The target is a PIN domain-containing protein from Rhodobacterales, and the sequence used may be a single domain of it. The site is a largely hydrophobic surface formed by a helix and neighbouring loops and strands. The binder is a 120-residue nanobody, numbered sequentially along its chain rather than by an antibody scheme. All structures and binding changes described here are computed predictions, not observations.

Target sequence: MKAVLDACVLYPTVLREILQGAAAAGLYDPVFSERILREWVLATAKLGADAPATAVGEAATLRAAFPRALTRERPEIEARLLLPDPNDVHVLATAIASGADAIVTFNAQDFPGHVLAAEGIARKPEILFRPPDEGL

Starting nanobody: QVQLQESGGGLVQAGGSLRLSCAASGSNFTVLAMGWYRQAPGKQRELVAHSIIGMKNYYADSVKGRFTISRDNAKNTVYLQMNSLKPEDTAVYYCNAFVFRPGVLFGEYWGQGTQVTVSS

Here is the predicted structure of the unmutated complex.
Amino acid sequence: MKAVLDACVLYPTVLREILQGAAAAGLYDPVFSERILREWVLATAKLGADAPATAVGEAATLRAAFPRALTRERPEIEARLLLPDPNDVHVLATAIASGADAIVTFNAQDFPGHVLAAEGIARKPEILFRPPDEGL
Amino acid sequence: QVQLQESGGGLVQAGGSLRLSCAASGSNFTVLAMGWYRQAPGKQRELVAHSIIGMKNYYADSVKGRFTISRDNAKNTVYLQMNSLKPEDTAVYYCNAFVFRPGVLFGEYWGQGTQVTVSS
């Protein structure tokens, strides 16, 4: 099973480590793009001035561990897609371009089931992921 | 669906020990991570310890050196060995688990909690 990891599930440290561990164990194949990684890094700015630099290093580690996970951005696919939030279109385009089976995200409402079904993509997991109590 | 059942709580004198257990049950799942949170009356729930597949164990600073988390993967069970207990360790202890299920991907589950009371 191949699944796109949205930036919001990479942001919390404990959840990111769980997703990395499951991929390293061969349970699923992760997919992401440079834009997904950039969105994660930029989101850490609210945690403090040094957090984005730490996240750059963490993103580099993720890239190195899963080199086949990195999927080229596809503006031509993005141009034909319509989602409630146009800022999420690149995530769906990454799923289409990579042949992913699912998208892992906290934002179910941003990926309507009928749009995903039309592209042959399973709905995101039902499970709500919450940040750990002690930070990221 | 996965269900978590904690056990091993109770009343103990300061300086004593307890061992908590949490068993995950259900069908067609793999445990990715298990951990322990605690909540004292009037306080926020806090992470105590967790074990993530392929990672070293994590401990909150307040319990390092006194508590040890371990797993029995064959039984889908996590343990928390609590030594040198202090009255400030008094809380309800909750088991948390993250699982993988084919066709669903990921799930987070919580136990019902087990009371630990440490008397002076």

At the start, binder Leu32 and Ala33 (CDR1), Ile52 (CDR2) and Phe98 (CDR3) surround target Ile18. Binder Met55 (CDR2) lies against target Glu17, while Phe100, Leu105 and Phe106 (CDR3) cover adjoining nonpolar residues. Each round introduces binder substitutions into the parent sequence, the best design so far, and is compared with it. The parent changes only where stated.

## Round 1

With p.Leu105Pro, p.Phe106Leu and p.Gly107Asp in CDR3, the predicted hold on the target is looser. Position 105 gives up packing on target Met1 and Pro125, and position 106 leaves target Leu19, Tyr28 and Val104, resting on Ile127 and Phe129 as the pose shifts. A new salt bridge from binder Asp107 to target Arg130 apparently cannot compensate.

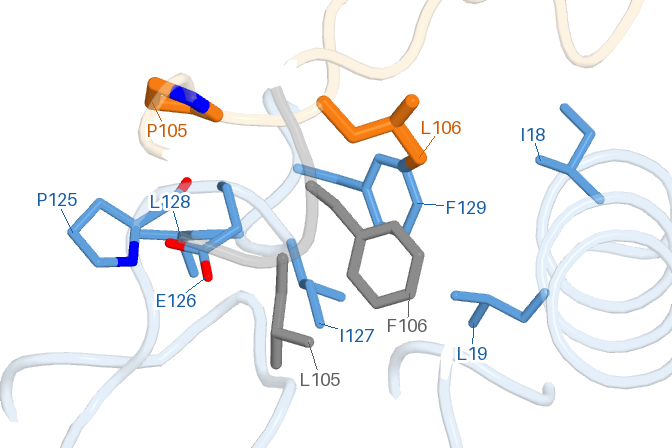
Substitutions p.Phe106Leu and p.Leu105Pro near target Leu19, Pro125, Ile127 and Phe129, with old side chains gray, new ones orange and target residues blue. The close-ups each come from a single predicted structure, whose polar contacts are dashed; the text follows the consensus of the predictions, so the two can differ.

## Round 2

The variant combining p.Ile53Asp (CDR2) with p.Gly103Asp and p.Leu105Arg (CDR3) shows essentially unchanged predicted binding. Position 53 still only grazes target Gly21. In a shifted pose, binder Asp103 gains a salt bridge to target Arg123, while Arg105 loses the leucine's packing. These effects may cancel, or each may be small.

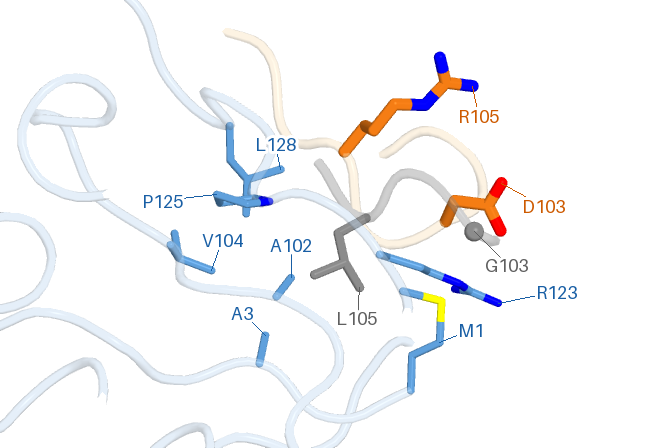
Substitutions p.Leu105Arg and p.Gly103Asp near target Met1, Arg123 and Pro125.

## Round 3

The predicted effect of p.Ile53Leu on binding is neutral. The isoleucine only brushes target Gly21 and the leucine has no persistent contact, so little seems to be at stake.

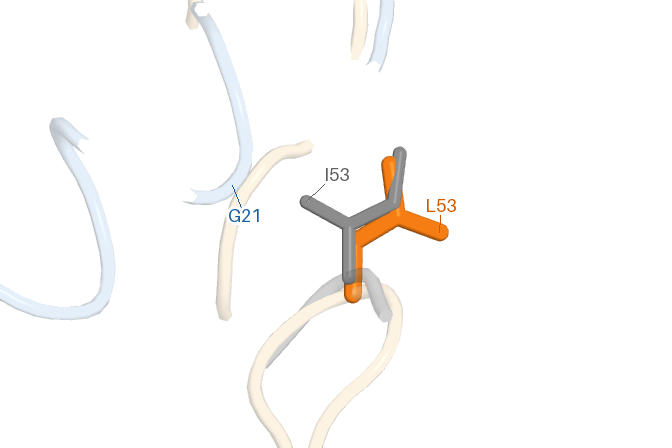
Substitution p.Ile53Leu beside target Gly21.

## Round 4

The CDR2 substitution p.His50Asn is computed to be neutral for binding. Both side chains make only glancing contact with target Val14, consistent with a peripheral position.

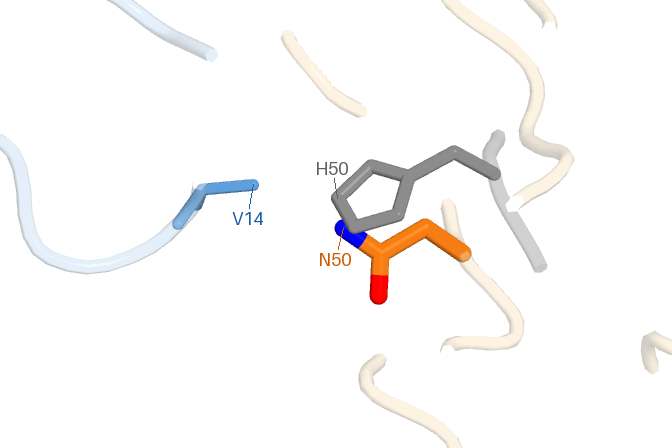
Substitution p.His50Asn beside target Val14.

## Round 5

With p.Phe98Asp, the predicted hold is far looser, and no reliable pose emerges. The phenylalanine packs on target Ile18 and Phe129. Aspartate probably fails here because it removes a broad nonpolar surface and puts a charge where water would be excluded.

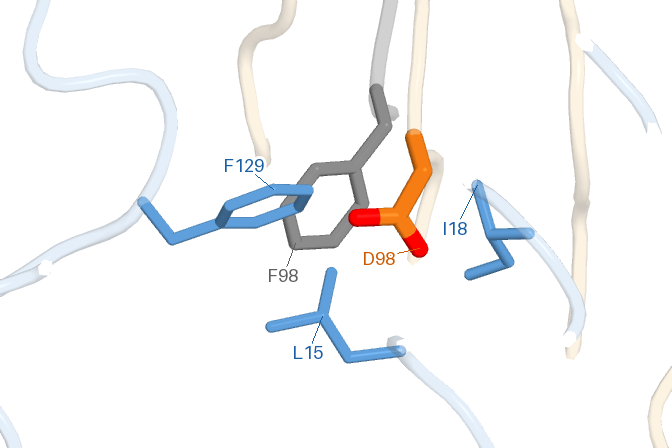
Substitution p.Phe98Asp near target Leu15, Ile18 and Phe129.

## Round 6

The p.Leu32Tyr variant shows reduced predicted binding. Tyrosine keeps the leucine's contacts with target Ile18 and Ala22, adds Gly21 and Leu27, and hydrogen-bonds to the backbone of Gly21 and Ala22. However, the pose shifts and binder Phe106 loses target Tyr28. The larger ring may gain its local contacts at the expense of the overall fit.

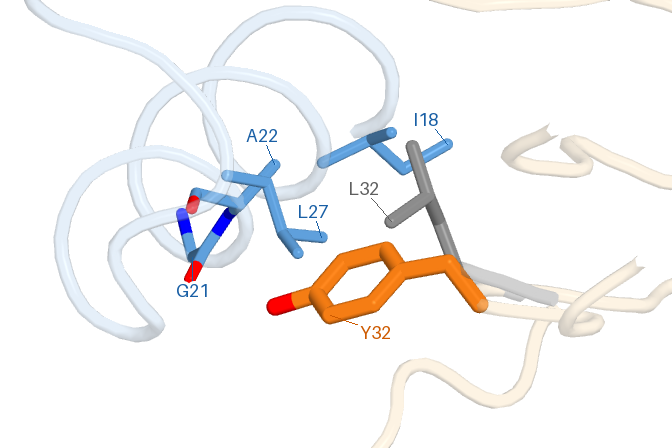
Substitution p.Leu32Tyr near target Ile18, Gly21, Ala22 and Leu27.

## Round 7

The joint effect of p.Leu32Arg, p.Tyr58Asp (CDR2) and p.Phe100Leu on predicted binding is strongly negative, leaving no dependable pose. In the parent, Leu32 packs on target Ile18 and Ala22, Phe100 packs on target Leu27, and Tyr58 has no lasting contact. A long, charged arginine at the nonpolar position 32 is a plausible cause, though it is not tested alone.

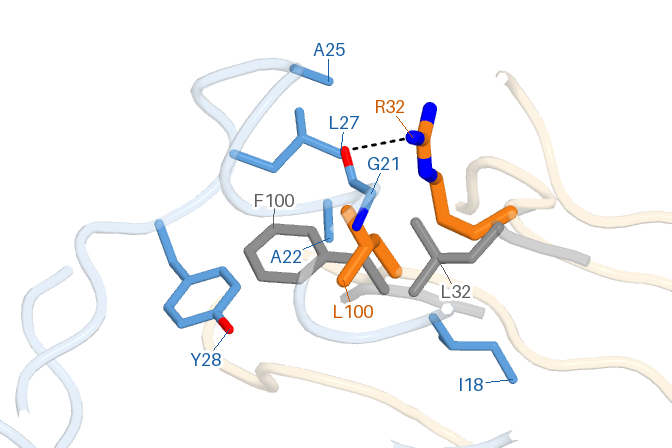
Substitutions p.Leu32Arg and p.Phe100Leu near target Ile18, Ala22 and Leu27.

## Round 8

Together, p.His50Asn, p.Tyr58Ile and p.Phe100Leu are predicted to stabilize binding, and all are carried into the new parent sequence. Binder Asn50 still grazes target Val14, Ile58 now brushes target Glu17, and Leu100 keeps the contact with target Leu27. The pose shifts, bringing binder Met55 onto target Gly21. These modest differences do not clearly explain the gain. Asn50 alone is neutral in round 4, which points toward the other substitutions or the combination.

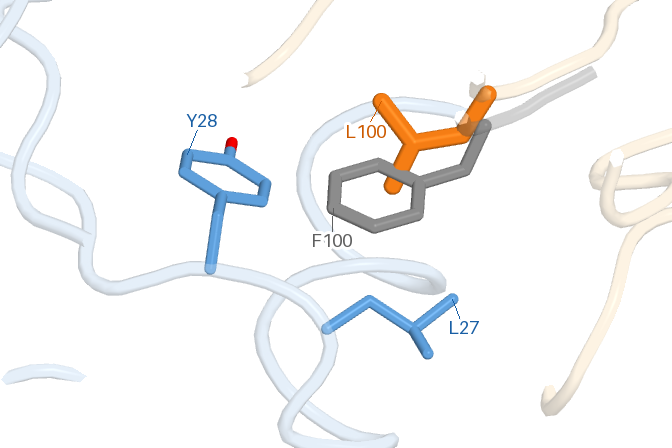
Substitution p.Phe100Leu near target Leu27 and Tyr28.

## Round 9

With p.Leu100Glu, the modelled hold is much looser, and the binder cannot be placed with confidence. Phenylalanine and leucine both pack on target Leu27 from this position, so it likely needs a hydrophobic side chain rather than a carboxylate.

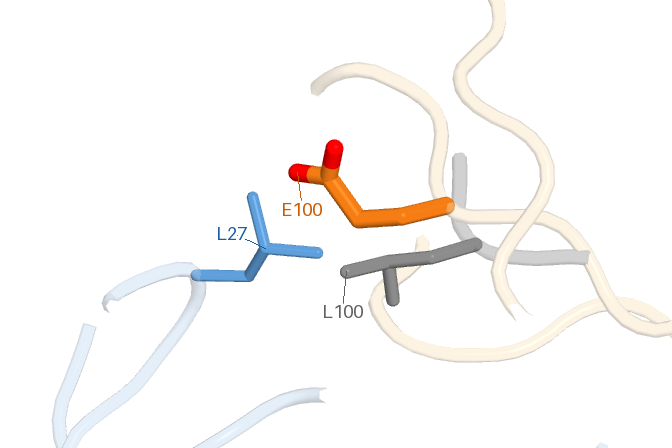
Substitution p.Leu100Glu beside target Leu27.

## Round 10

The p.Phe106Pro variant shows greatly reduced predicted binding and no credible pose. The parent's ring contacts target Leu19, Tyr28, Val104 and Ile127. Proline is probably too short to span them and may also distort the CDR3 backbone.

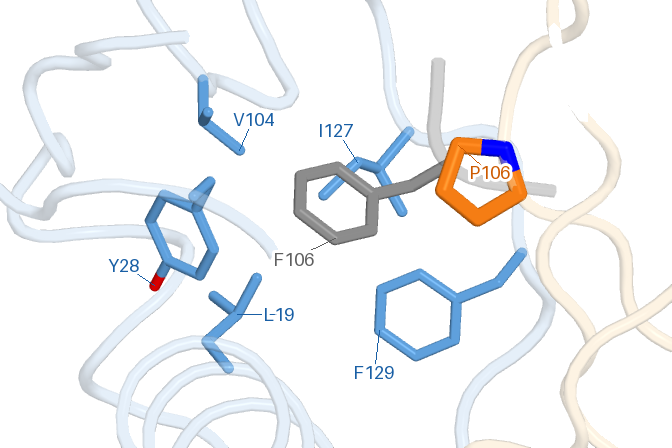
Substitution p.Phe106Pro near target Leu19, Tyr28, Val104 and Ile127.

## Round 11

The computed effect of p.Ile52Val, p.Phe98Tyr and p.Leu105Thr on binding is strongly negative. Each position loses a target partner: Val52 keeps Ile18 but not Glu17, Tyr98 keeps Leu15 and Ile18 but not Phe129, and Thr105 leaves Pro125. Shorter side chains and a hydroxyl in nonpolar surroundings could all contribute, but their shares cannot be separated.

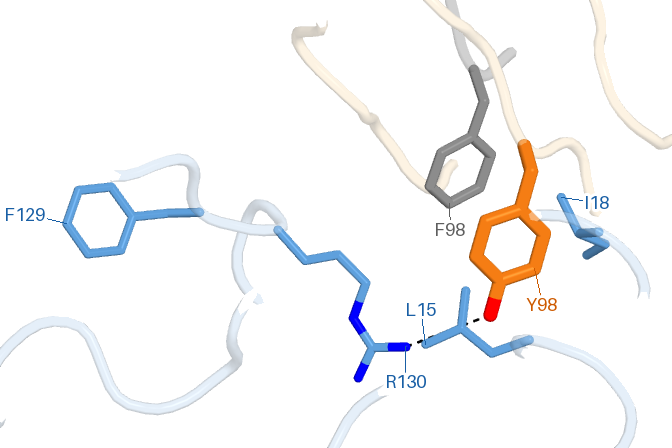
Substitution p.Phe98Tyr near target Leu15, Ile18 and Phe129.

## Round 12

The CDR2 substitution p.Gly54Leu is predicted to be stabilizing for binding and joins the parent sequence. Glycine makes no sustained contact, whereas leucine packs on target Ala24 and Ala25, and binder Ile53 now reaches Ala25 too. The small alanines seem to leave a nonpolar patch that an added side chain can cover.

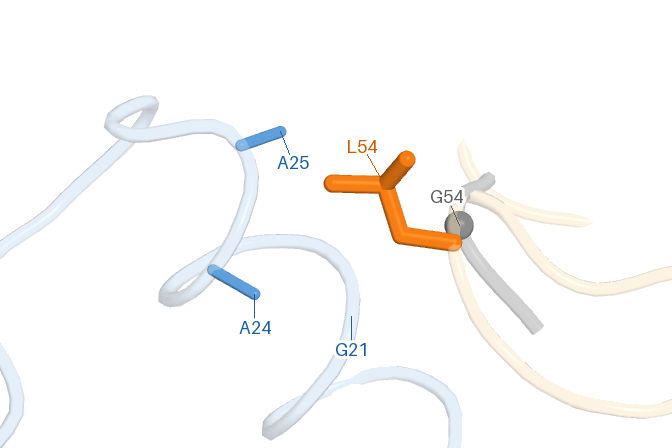
Substitution p.Gly54Leu near target Gly21, Ala24 and Ala25.

## Round 13

With p.Asn50Glu, p.Ile58Leu and p.Phe106Leu, the predicted hold is far looser. Binder Glu50 packs more closely on target Val14, while position 58 keeps Val14 but loses Glu17. Position 106 exchanges target Leu19, Tyr28 and Val104 for Phe129, and binder Phe98 loses target Leu15. The resemblance to round 1 makes loss of the ring a likely contributor, without isolating it.

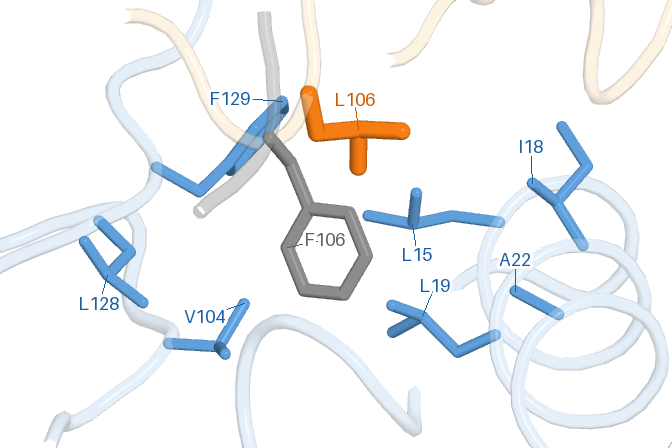
Substitution p.Phe106Leu near target Leu19, Val104 and Phe129.

## Round 14

The variant with p.Met55Gly, p.Ile58Tyr and p.Gly107Ala shows reduced predicted binding. Glycine forfeits the methionine's packing on target Glu17, Gln20 and Gly21, and binder Leu100 loses target Leu27. Binder Tyr58 leaves target Val14 but hydrogen-bonds to Glu17, which also gains a salt bridge from binder Lys56. Position 107 stays out of steady contact. The new polar interactions apparently do not repay the lost packing.

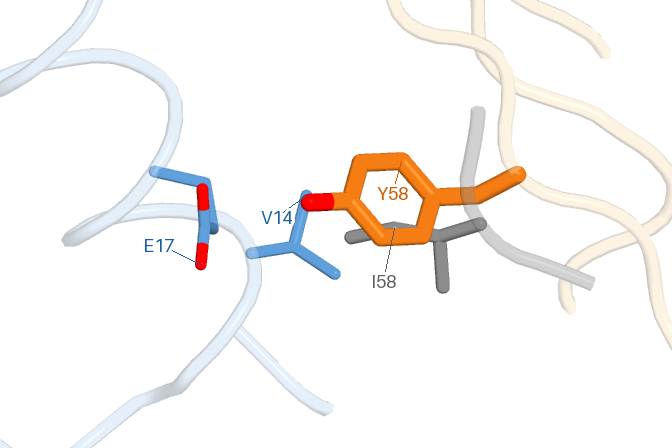
Substitution p.Ile58Tyr near target Val14 and Glu17.

## Round 15

The predicted effect of p.Leu105Ala on binding is neutral. Alanine loses the leucine's contacts with target Met1 and Val104, but binder Val104 takes over Met1 and binder Gly103 forms a backbone hydrogen bond to target Lys124. Neighbouring loop residues appear able to compensate.

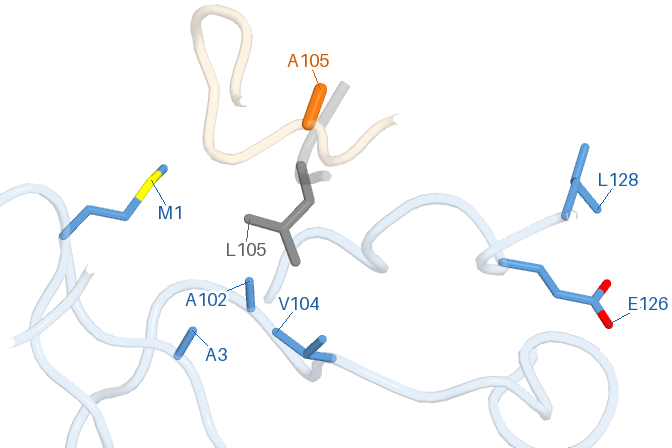
Substitution p.Leu105Ala near target Met1 and Val104.

## Round 16

The substitution p.Phe106Val is computed to be strongly destabilizing for binding. Valine abandons target Leu19, Tyr28 and Val104 for Phe129, the pose shifts, and binder Phe98 loses target Leu15. Hydrophobicity alone seems insufficient here, since the size and shape of the ring probably matter as well.

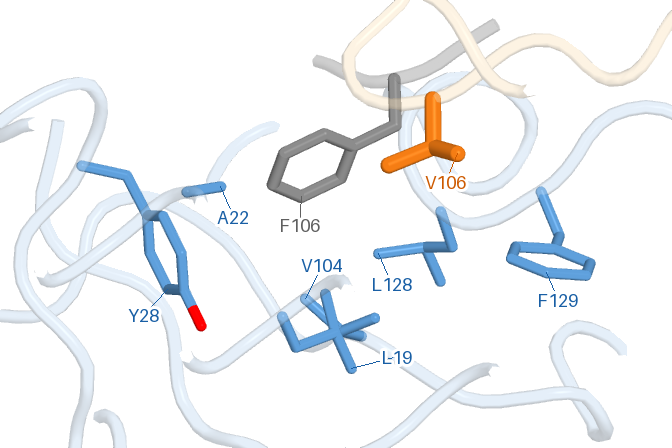
Substitution p.Phe106Val near target Leu19, Tyr28, Val104 and Phe129.

## Round 17

With p.Met55Arg, the predicted hold is tighter, and the variant becomes the parent sequence. Arginine retains the methionine's packing on target Glu17, Gln20 and Gly21 and adds a salt bridge to Glu17. Its long aliphatic stem likely stands in for methionine, so the charge pair comes without sacrificing contact.

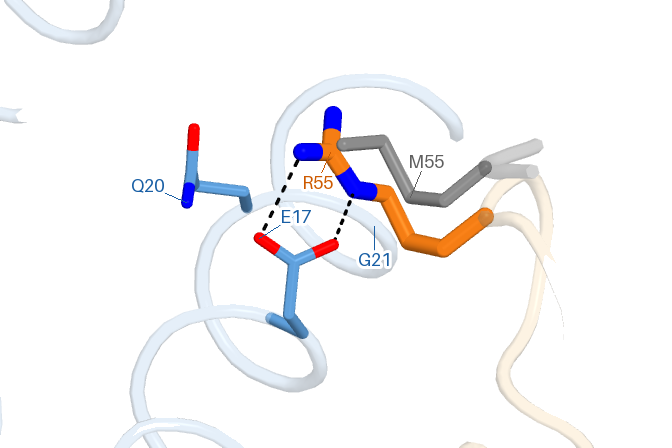
Substitution p.Met55Arg near target Glu17, Gln20 and Gly21.

## Round 18

The p.Ala33Met variant shows greatly reduced predicted binding. Both residues pack on target Ile18, but with methionine the pose shifts and binder Ile58 loses target Glu17, although binder Arg55 gains a hydrogen bond to target Gln20. There is probably too little room for the longer side chain.

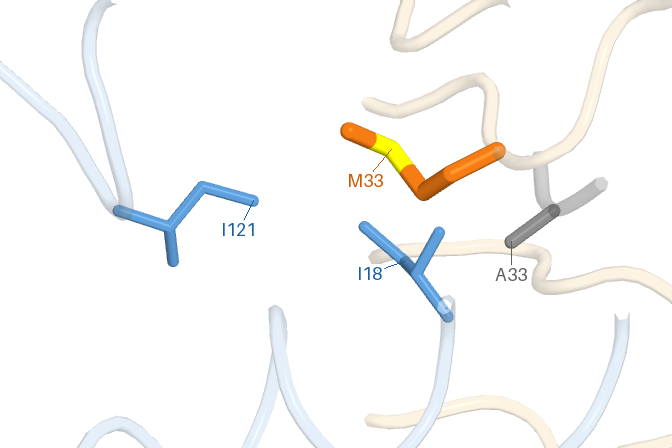
Substitution p.Ala33Met near target Ile18 and Ile121.

## Final design

The best design is the round 17 variant, carrying p.His50Asn, p.Gly54Leu, p.Met55Arg, p.Tyr58Ile and p.Phe100Leu. Its interface is modelled with confidence, and its predicted binding is far better than that of the starting nanobody.

Final sequence: QVQLQESGGGLVQAGGSLRLSCAASGSNFTVLAMGWYRQAPGKQRELVANSIILRKNIYADSVKGRFTISRDNAKNTVYLQMNSLKPEDTAVYYCNAFVLRPGVLFGEYWGQGTQVTVSS

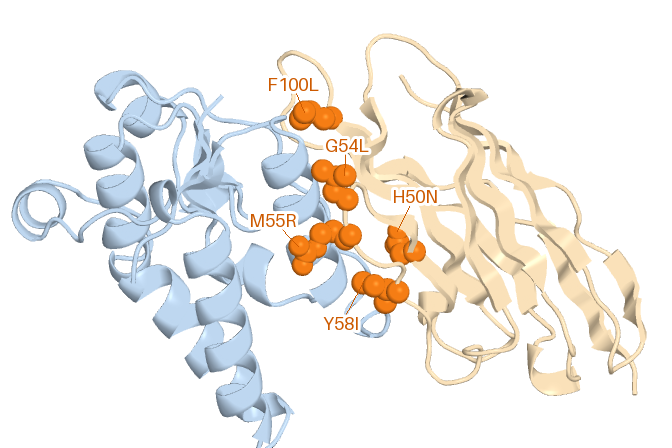
The whole final complex, with the target pale blue, the binder pale orange and side chains that differ from the start as orange spheres.

The predictions favor a closely fitted hydrophobic core. Binder Phe106 spans target Leu19, Tyr28, Val104 and Ile127, binder Phe98 covers target Leu15, Ile18 and Ile127, and a nonpolar residue at binder position 100 meets target Leu27. Around target Ile18, they favor keeping binder Leu32, the small Ala33 and, less certainly, Ile52.

Along the target helix, the predictions favor binder Leu54 over Ala24 and Ala25, and binder Arg55 both packing on and pairing with Glu17. Binder Ile58 adds contact with target Val14 and Glu17, though its own contribution is untested. Binder positions 50, 53 and 105 tolerate some variation. The predictions argue against acidic residues at binder positions 98 and 100, smaller side chains at 106, added bulk at 32 or 33, and polar contacts gained at the cost of core packing.